The target is a PIN domain-containing protein from Bacteroidota: MGFKNIFLDTNILVDIVANRLPFSKNVILIFDYCERHKIKMYSSSHSIATMHYIAKRVVDEKELRSIIEDLLDTISIIAVTESILKKSLKSSHKDFEDAIQIITAQSINTMDCIITRDLKDFKFSEISVFTPDEFLNIITK

The starting antibody Fv, numbered sequentially along each chain: VH: QVQLQESGPGLVKPSQTLSLTCSFSGFSLDSLDLTFGWIRQPSGKGLEWLAHILSERFIFYNPSLKSRLTISKDTSKNQVSLKITSVTAADTAVYFCAHIDHLPLSIVYWGQGTLVTVSS VL: DIQMTQSTSSLSASVGDRVTITCRASQSISNYLNWYQQKPGKAVKLLIYYASNLQSGVPSRFSGSGSGTDYTLTISSLQQEDFATYFCQQGYDYPLTFGQGTKLEIK

The predicted pose of the binder on its target:
């Protein structure tokens, strides 16, 4: 399977930033694999803000901002635009935040998949959706 | 065939820096998990995990020793290294190189170990 | 830190015996529990990973069980070469921590 562009949902970013065991174990392997194989990792501007809000409860602010700075050097951030928000409001997705993530990922026409721990939130996605475990199983073949 | 071979100084004086190197072989560089680390065992005592490294971005240290530890990996030389600063007699132990499977954080392969004694 | 306790430091048994070694974690570790065998002059050997999975090359007389905080290593029919010290280790949270070990001696 030739993955070139993947989208990381908010819970993946929180898992790695806050080192949320046991979930962070396989997210770490995904990040390392993608860097070595030049797989471009994306997320949304919404995901960065939401991840900071969640992680600040358990990670010191100075450390958290340093980690975010490193993330911004590693992953590409897609801006959530007015157009994306309007499309998200008109979509059939039940959860508005999930709609934003799906529509944001779709705005890159070469996006190969979305990585998230919660597949049920993404069941109406036209782009393939994998858990971290599923993605790791696919790329080790 | 997988091999891990430690190299160390044998004897180190108090307050100096202990430097260890592990040569690893039999691993594919395309492998999903190239995590290596160090565990130590003082004479007649239990095992203590010190650190492990997947990449420069993903380094994990035992918090009780973090201020004194530096781990690094050079995949072009197939080596992982550990430095411990400001050593005391409490750092006398057998030091093991390890290959760690990140899922489930098990030590799959251990080196034979190298004894380091901290003594005047 | 997650404390790992092997309440028995030394255990005597005869060849052919069924032996159990126990390990208790200070909190639930969700089966992230590994078992190792250490013999003098030999490299340490992984026996069981993730509570119950037998590592490749390990004899089938070894098995692991347990959940939550309580885990057990079983040797179904003890052999002469099983004389060793056995350690448990949790991989649930950092720092990785080991039990103090159980030395298995031939009676």

All structures and outcomes here are computational predictions, and none has been confirmed by experiment.

## Candidate 1: Around the periphery

The starting design is the first template, and it receives VH T35V, VH P104Y and VL N53K. Pro104 grazes target Lys25, while Thr35 and Asn53 make no consistent contact.

The candidate ranks far lower, and the calculation cannot place it reliably on the target. The sparse original contacts don't explain why.

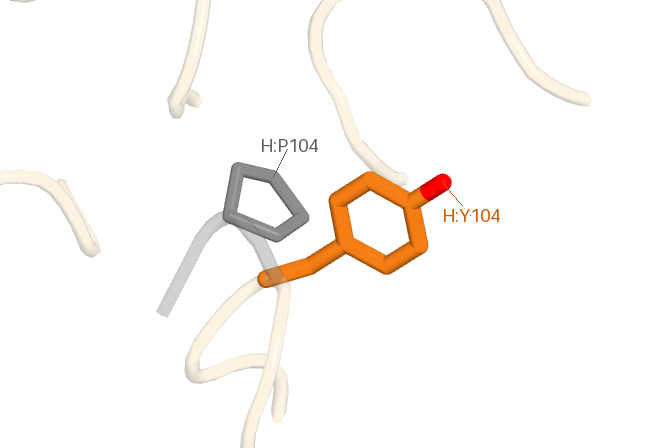
VH P104Y, with the old side chain in gray and the new one in orange; target residues, blue in close-ups, are too distant to appear here. Here and below, any dashes link polar atoms that lie close in one sampled model; the text counts only contacts that most of the models share.

## Candidate 2: Redistributing bulk

The mutations are VH R57W, VH F58G and VL G91H. Arg57 forms a salt bridge with target Glu35 and a hydrogen bond with Thr74. Phe58 rests against target Ile16, Ile28, Phe31 and Asp32, and the Gly91 backbone hydrogen-bonds to target Lys25.

The calculation strongly disfavors this set and finds no convincing binding mode. Removing both a charge pair and a ring from a largely hydrophobic patch is a plausible cause.

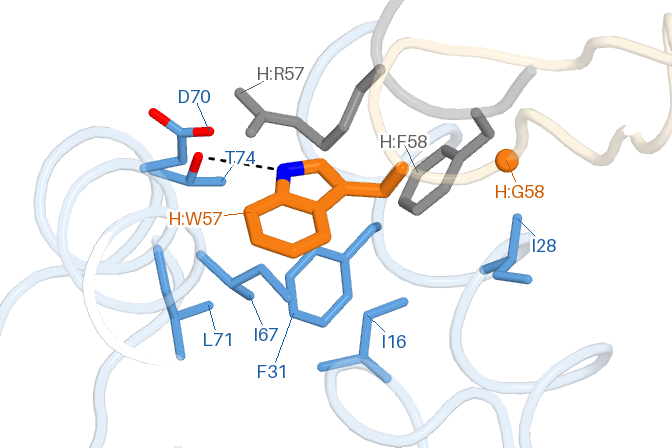
VH R57W and F58G, with target residues including Ile16, Ile28, Phe31 and Thr74.

## Candidate 3: CDR-H3 and CDR-L1

VH P104Y returns alongside VH L105S and VL S30E. Leu105 leans on target Lys25, which Pro104 only brushes, and Ser30 has no regular partner.

The modelled interaction gets stronger, and this becomes the template. Ser105 hydrogen-bonds to target Lys25, VL Glu30 skims target Pro22, and Tyr104 makes no lasting contact. Elsewhere, VH Arg57 gains a salt bridge to target Asp70. A hydroxyl may suit the lysine's charged tip better than leucine does, though no mutation can be credited alone. Tyr104 is evidently tolerated in this company.

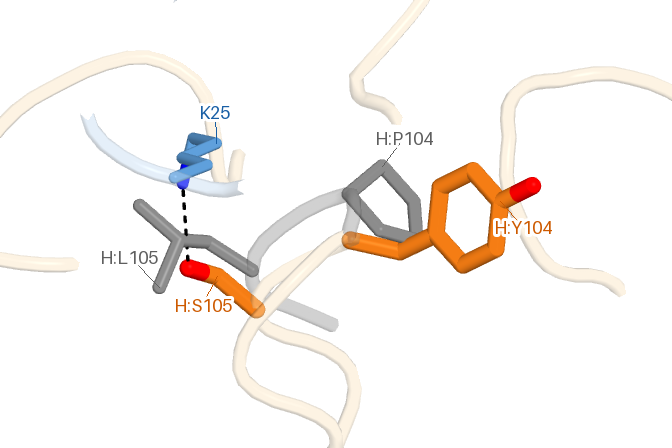
VH L105S and P104Y, shown with target Lys25.

## Candidate 4: Tyrosines and a threonine

Next come VH D30Y, L54T and S105Y. In the new template, Asp30 hydrogen-bonds to target His37, Leu54 lies against target Ile28 and Asp32, and Ser105 bonds to target Lys25.

This version is predicted to bind much more weakly, with no dependable placement. The tyrosines may be too large to preserve the short polar contacts, and threonine offers less hydrophobic surface than leucine.

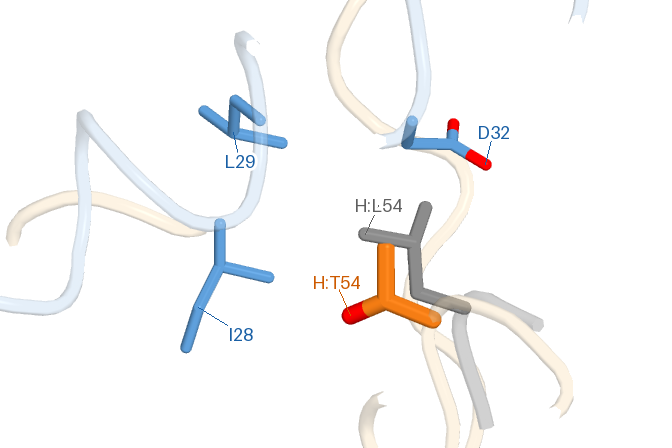
VH L54T beside target Ile28, Leu29 and Asp32.

## Candidate 5: Polar exchanges

VH D30Q and R57K join the reversion VL E30S. Asp30 bonds to target His37, and VL Glu30 grazes target Pro22. Arg57 pairs with target Glu35 and Asp70, hydrogen-bonds to Thr74 and touches Phe31.

The ranking drops steeply, and the complex becomes uncertain. Lysine keeps the positive charge but may not span the same partners as arginine's broad guanidinium group. The other mutations could also contribute.

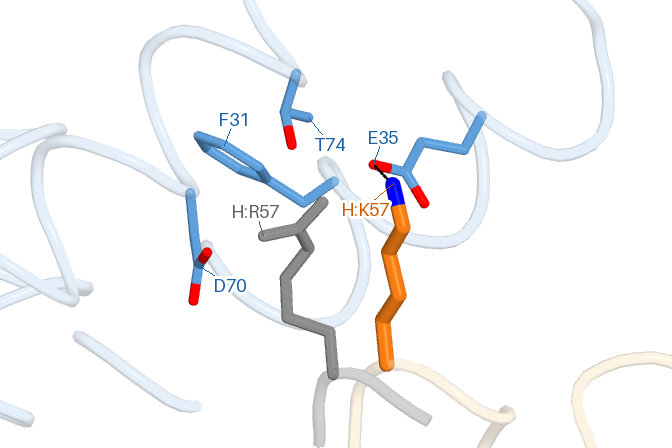
VH R57K with target Phe31, Glu35, Asp70 and Thr74.

## Candidate 6: A charge reversal

This candidate carries VH D33S, R57E and F60L. Asp33 sits against target Leu29, Arg57 pairs with target Glu35 and Asp70, and Phe60 just reaches target Ile28.

It is heavily disfavored by the calculation, which settles on no clear arrangement. Repulsion is a likely factor, since Glu57 would face the target's carboxylates.

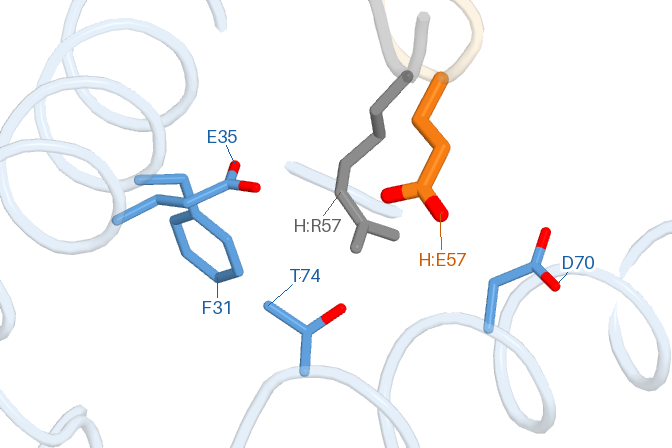
VH R57E near target Phe31, Glu35, Asp70 and Thr74.

## Candidate 7: Within CDR-H1

VH L29S, D30E and D33T all fall in one loop. The VH Leu29 backbone hydrogen-bonds to target Arg36, Asp30 bonds to target His37, and Asp33 meets target Leu29.

The modelled interaction gets weaker. Thr33 gains hydrogen bonds to target Asp32 and Arg36, but Ser29 and Glu30 have no stable partners, and VH Leu32 loses its packing against target Tyr33 and Leu136. The loop probably shifts, giving up more than it gains.

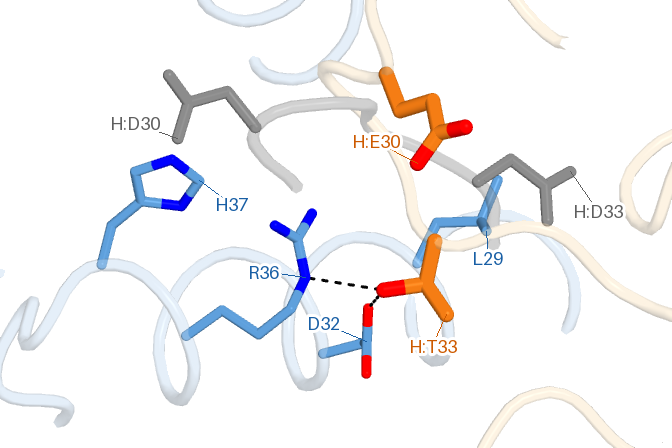
VH D33T and D30E with target Leu29, Asp32, Arg36 and His37.

## Candidate 8: Arginine, serine and phenylalanine

Here the mutations are VH L29R, D33S and L103F. VH Leu29 reaches target Arg36 through its backbone, Asp33 contacts target Leu29, and Leu103 lightly brushes target Lys25, Asn26 and Leu29.

Predicted binding is far weaker, and no trustworthy complex emerges. A rigid ring may fit poorly at position 103, or D33S, shared with candidate 6, may remove useful packing.

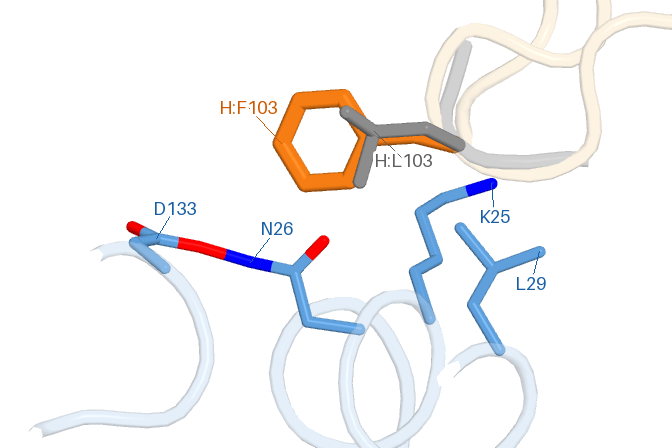
VH L103F with target Lys25, Asn26, Leu29 and Asp133.

## Candidate 9: Acidic side chains

VH D30E, L32D and L103D arrive together. Asp30 bonds to target His37, and Leu103 skims the surface around target Asn26. Leu32 nestles among target Leu29, Tyr33, Leu136 and Thr140, with its backbone bonded to Arg36.

The result ranks far below the template, its position on the target unresolved. Aspartate at 32 would bring a charge into a mostly hydrophobic patch, where shedding water is probably costly.

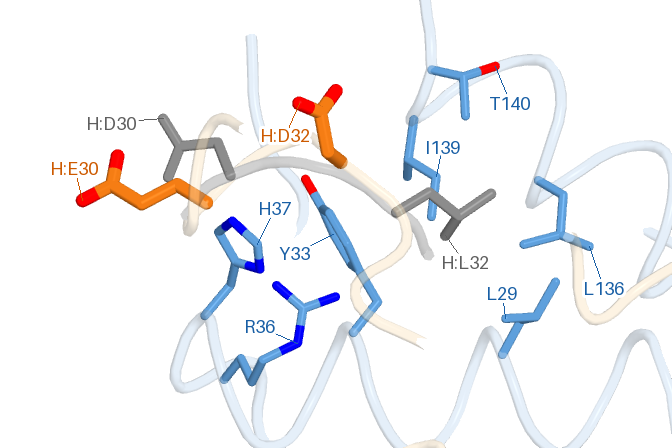
VH L32D and D30E overlaid on the template's pose, with target residues including Leu29, Tyr33, His37 and Leu136.

## Candidate 10: Smaller side chains

The mutations are VH L54S, VH F58I and VL Y32E. Leu54 contacts target Ile28 and Asp32, Phe58 covers target Ile16, Ile28 and Phe31, and Tyr32 lies along target Pro22 and Lys25.

The modelled interaction weakens sharply, leaving no reliable structure to inspect. Each mutation trims nonpolar surface, so lost packing is a reasonable explanation.

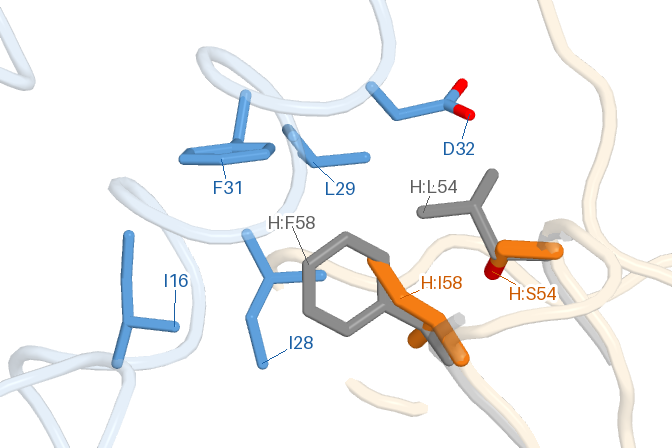
VH F58I and L54S overlaid on the template's pose, with target Ile16, Ile28, Leu29, Phe31 and Asp32.

## Candidate 11: Both CDR3 loops

VH H102L and L103D accompany VL D93S. His102 rests on target Lys25, Ile28 and Leu29, Leu103 makes glancing contact nearby, and Asp93 touches target Leu21.

This combination ranks much lower and cannot be docked with confidence. L103D also appears in candidate 9, suggesting that an acid is unwelcome there, although neither candidate isolates it.

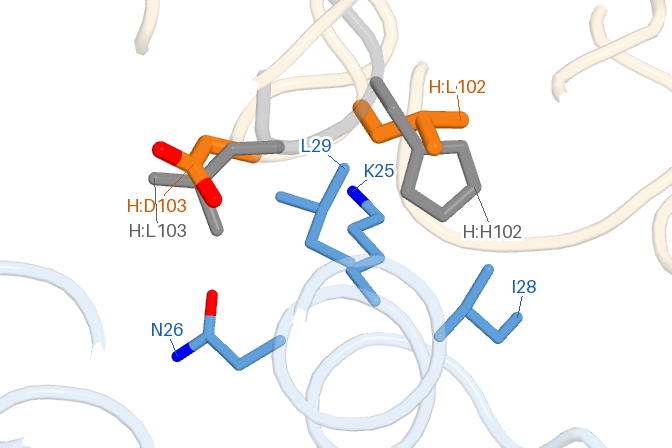
VH H102L and L103D with target Lys25, Asn26, Ile28 and Leu29.

## Candidate 12: Arginines and a glutamine

This set is VH L29R, H102Q and L103R. The VH Leu29 backbone bonds to target Arg36. His102 contacts target Lys25, Ile28 and Leu29, while Leu103 only grazes target Lys25, Asn26 and Leu29.

The candidate is predicted to bind much more tightly and becomes the template. Arg103 stretches along target Leu29 and Leu136, forms a salt bridge with Asp133 and hydrogen-bonds to Asn137. Gln102 touches target Leu29, and Arg29 keeps the backbone bond. VH Phe60 settles onto target Ile28, while VH Leu32 loses target Leu29 and VH Arg57 loses its bridge to target Asp70.

Arg103 looks like the main contributor, with a stem suited to hydrophobic packing and a charged tip that reaches polar partners. That remains an inference, because the mutations come together.

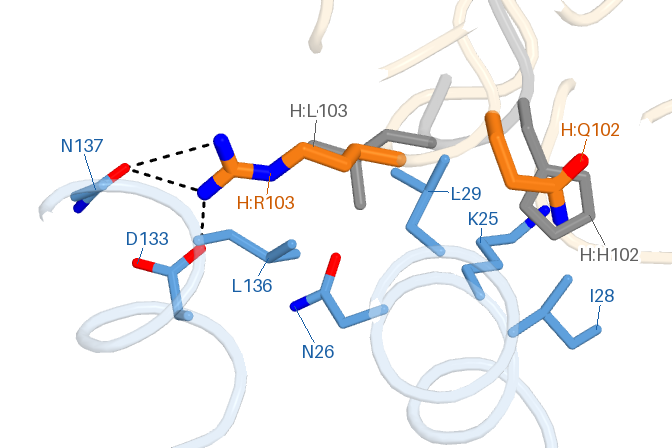
VH L103R and H102Q, with target residues including Leu29, Asp133, Leu136 and Asn137.

## Candidate 13: Beta-branched residues

The template now receives VH S31T, L32T and F58I. The backbones of Ser31 and Leu32 hydrogen-bond to target Arg36. Leu32 also fits against target Tyr33, Leu136 and Thr140, and Phe58 against target Ile16, Ile28, Phe31 and Asp32.

The calculation disfavors it by a wide margin, with no credible binding mode. Branching near the backbone may distort CDR-H1, and isoleucine may not replace the flat ring, as candidate 10 also suggests.

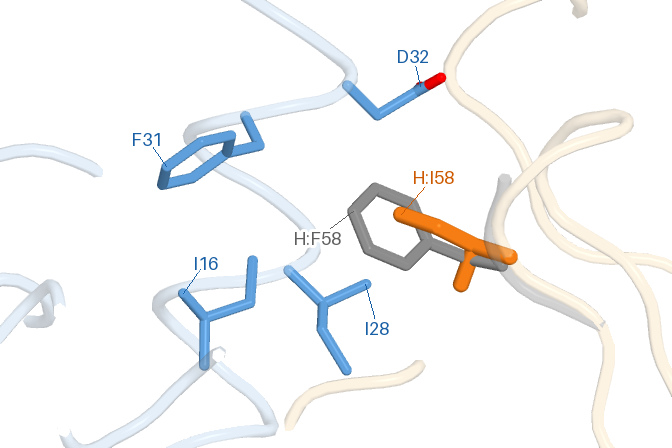
VH F58I overlaid on the template's pose, with target Ile16, Ile28, Phe31 and Asp32.

## Candidate 14: Within CDR-H3

The mutations are VH Q102L, R103D and S105D. Gln102 touches target Leu29, Arg103 engages target Leu29, Asp133, Leu136 and Asn137, and Ser105 bonds to target Lys25.

The modelled interaction gets much weaker. Target Lys25 gains a salt bridge from Asp105 and a backbone hydrogen bond from Leu102, but loses VL Tyr32 and Gly91. VH Phe60 loses its packing against target Ile28, and Asp103 merely brushes target Lys25, Asn26 and Leu29. Aspartate lacks arginine's reach and shares the charge of target Asp133, which probably explains part of the drop.

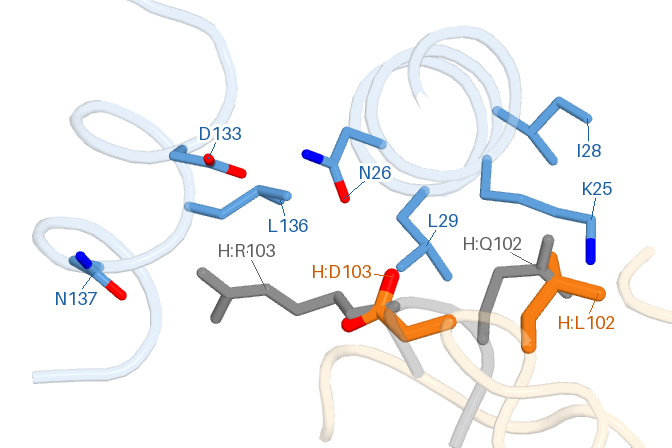
VH R103D and Q102L, with target residues including Lys25, Leu29, Asp133 and Asn137.

## What the predictions favor

Candidate 12 is the best design overall, ranking far above the start with a confidently predicted interface. It carries VH L29R, H102Q, L103R, P104Y and L105S, plus VL S30E.

Its sequence: VH: QVQLQESGPGLVKPSQTLSLTCSFSGFSRDSLDLTFGWIRQPSGKGLEWLAHILSERFIFYNPSLKSRLTISKDTSKNQVSLKITSVTAADTAVYFCAHIDQRYSSIVYWGQGTLVTVSS VL: DIQMTQSTSSLSASVGDRVTITCRASQSIENYLNWYQQKPGKAVKLLIYYASNLQSGVPSRFSGSGSGTDYTLTISSLQQEDFATYFCQQGYDYPLTFGQGTKLEIK

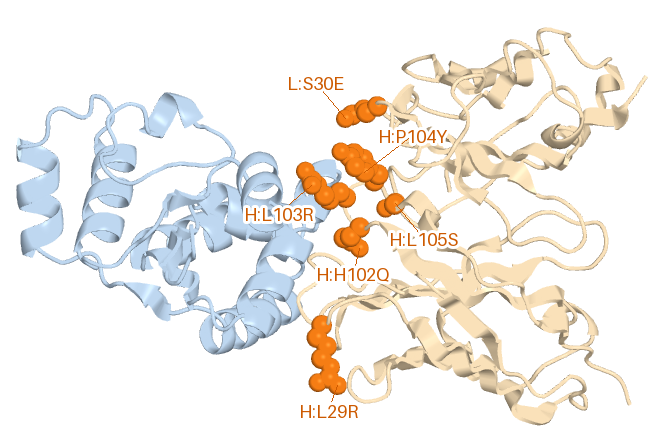
The final complex, with the target in pale blue, the binder in pale orange and side chains that differ from the start as orange spheres.

The predictions favor hydrophobic packing flanked by long, positively charged side chains. In VH, that means leucine at 32 against target Tyr33 and Leu136, and Leu54, Phe58 and Phe60 around target Ile28. Arginines at VH 57 and 103 reach target Glu35 and Asp133, respectively.

The target's basic residues are met by neutral groups. Its Arg36 bonds to the backbone of VH 29, 31 and 32, so that loop's shape appears worth preserving. Its Lys25 is held by a small hydroxyl at VH 105, the ring of VL Tyr32 and the backbone of VL Gly91.

Since mutations come in groups, the cautions for individual positions are tentative. The calculation disfavors sets that put acids at VH 32, 57 or 103, shrink VH Leu54, remove the ring at VH 58, or gain a polar bond at the expense of surrounding packing.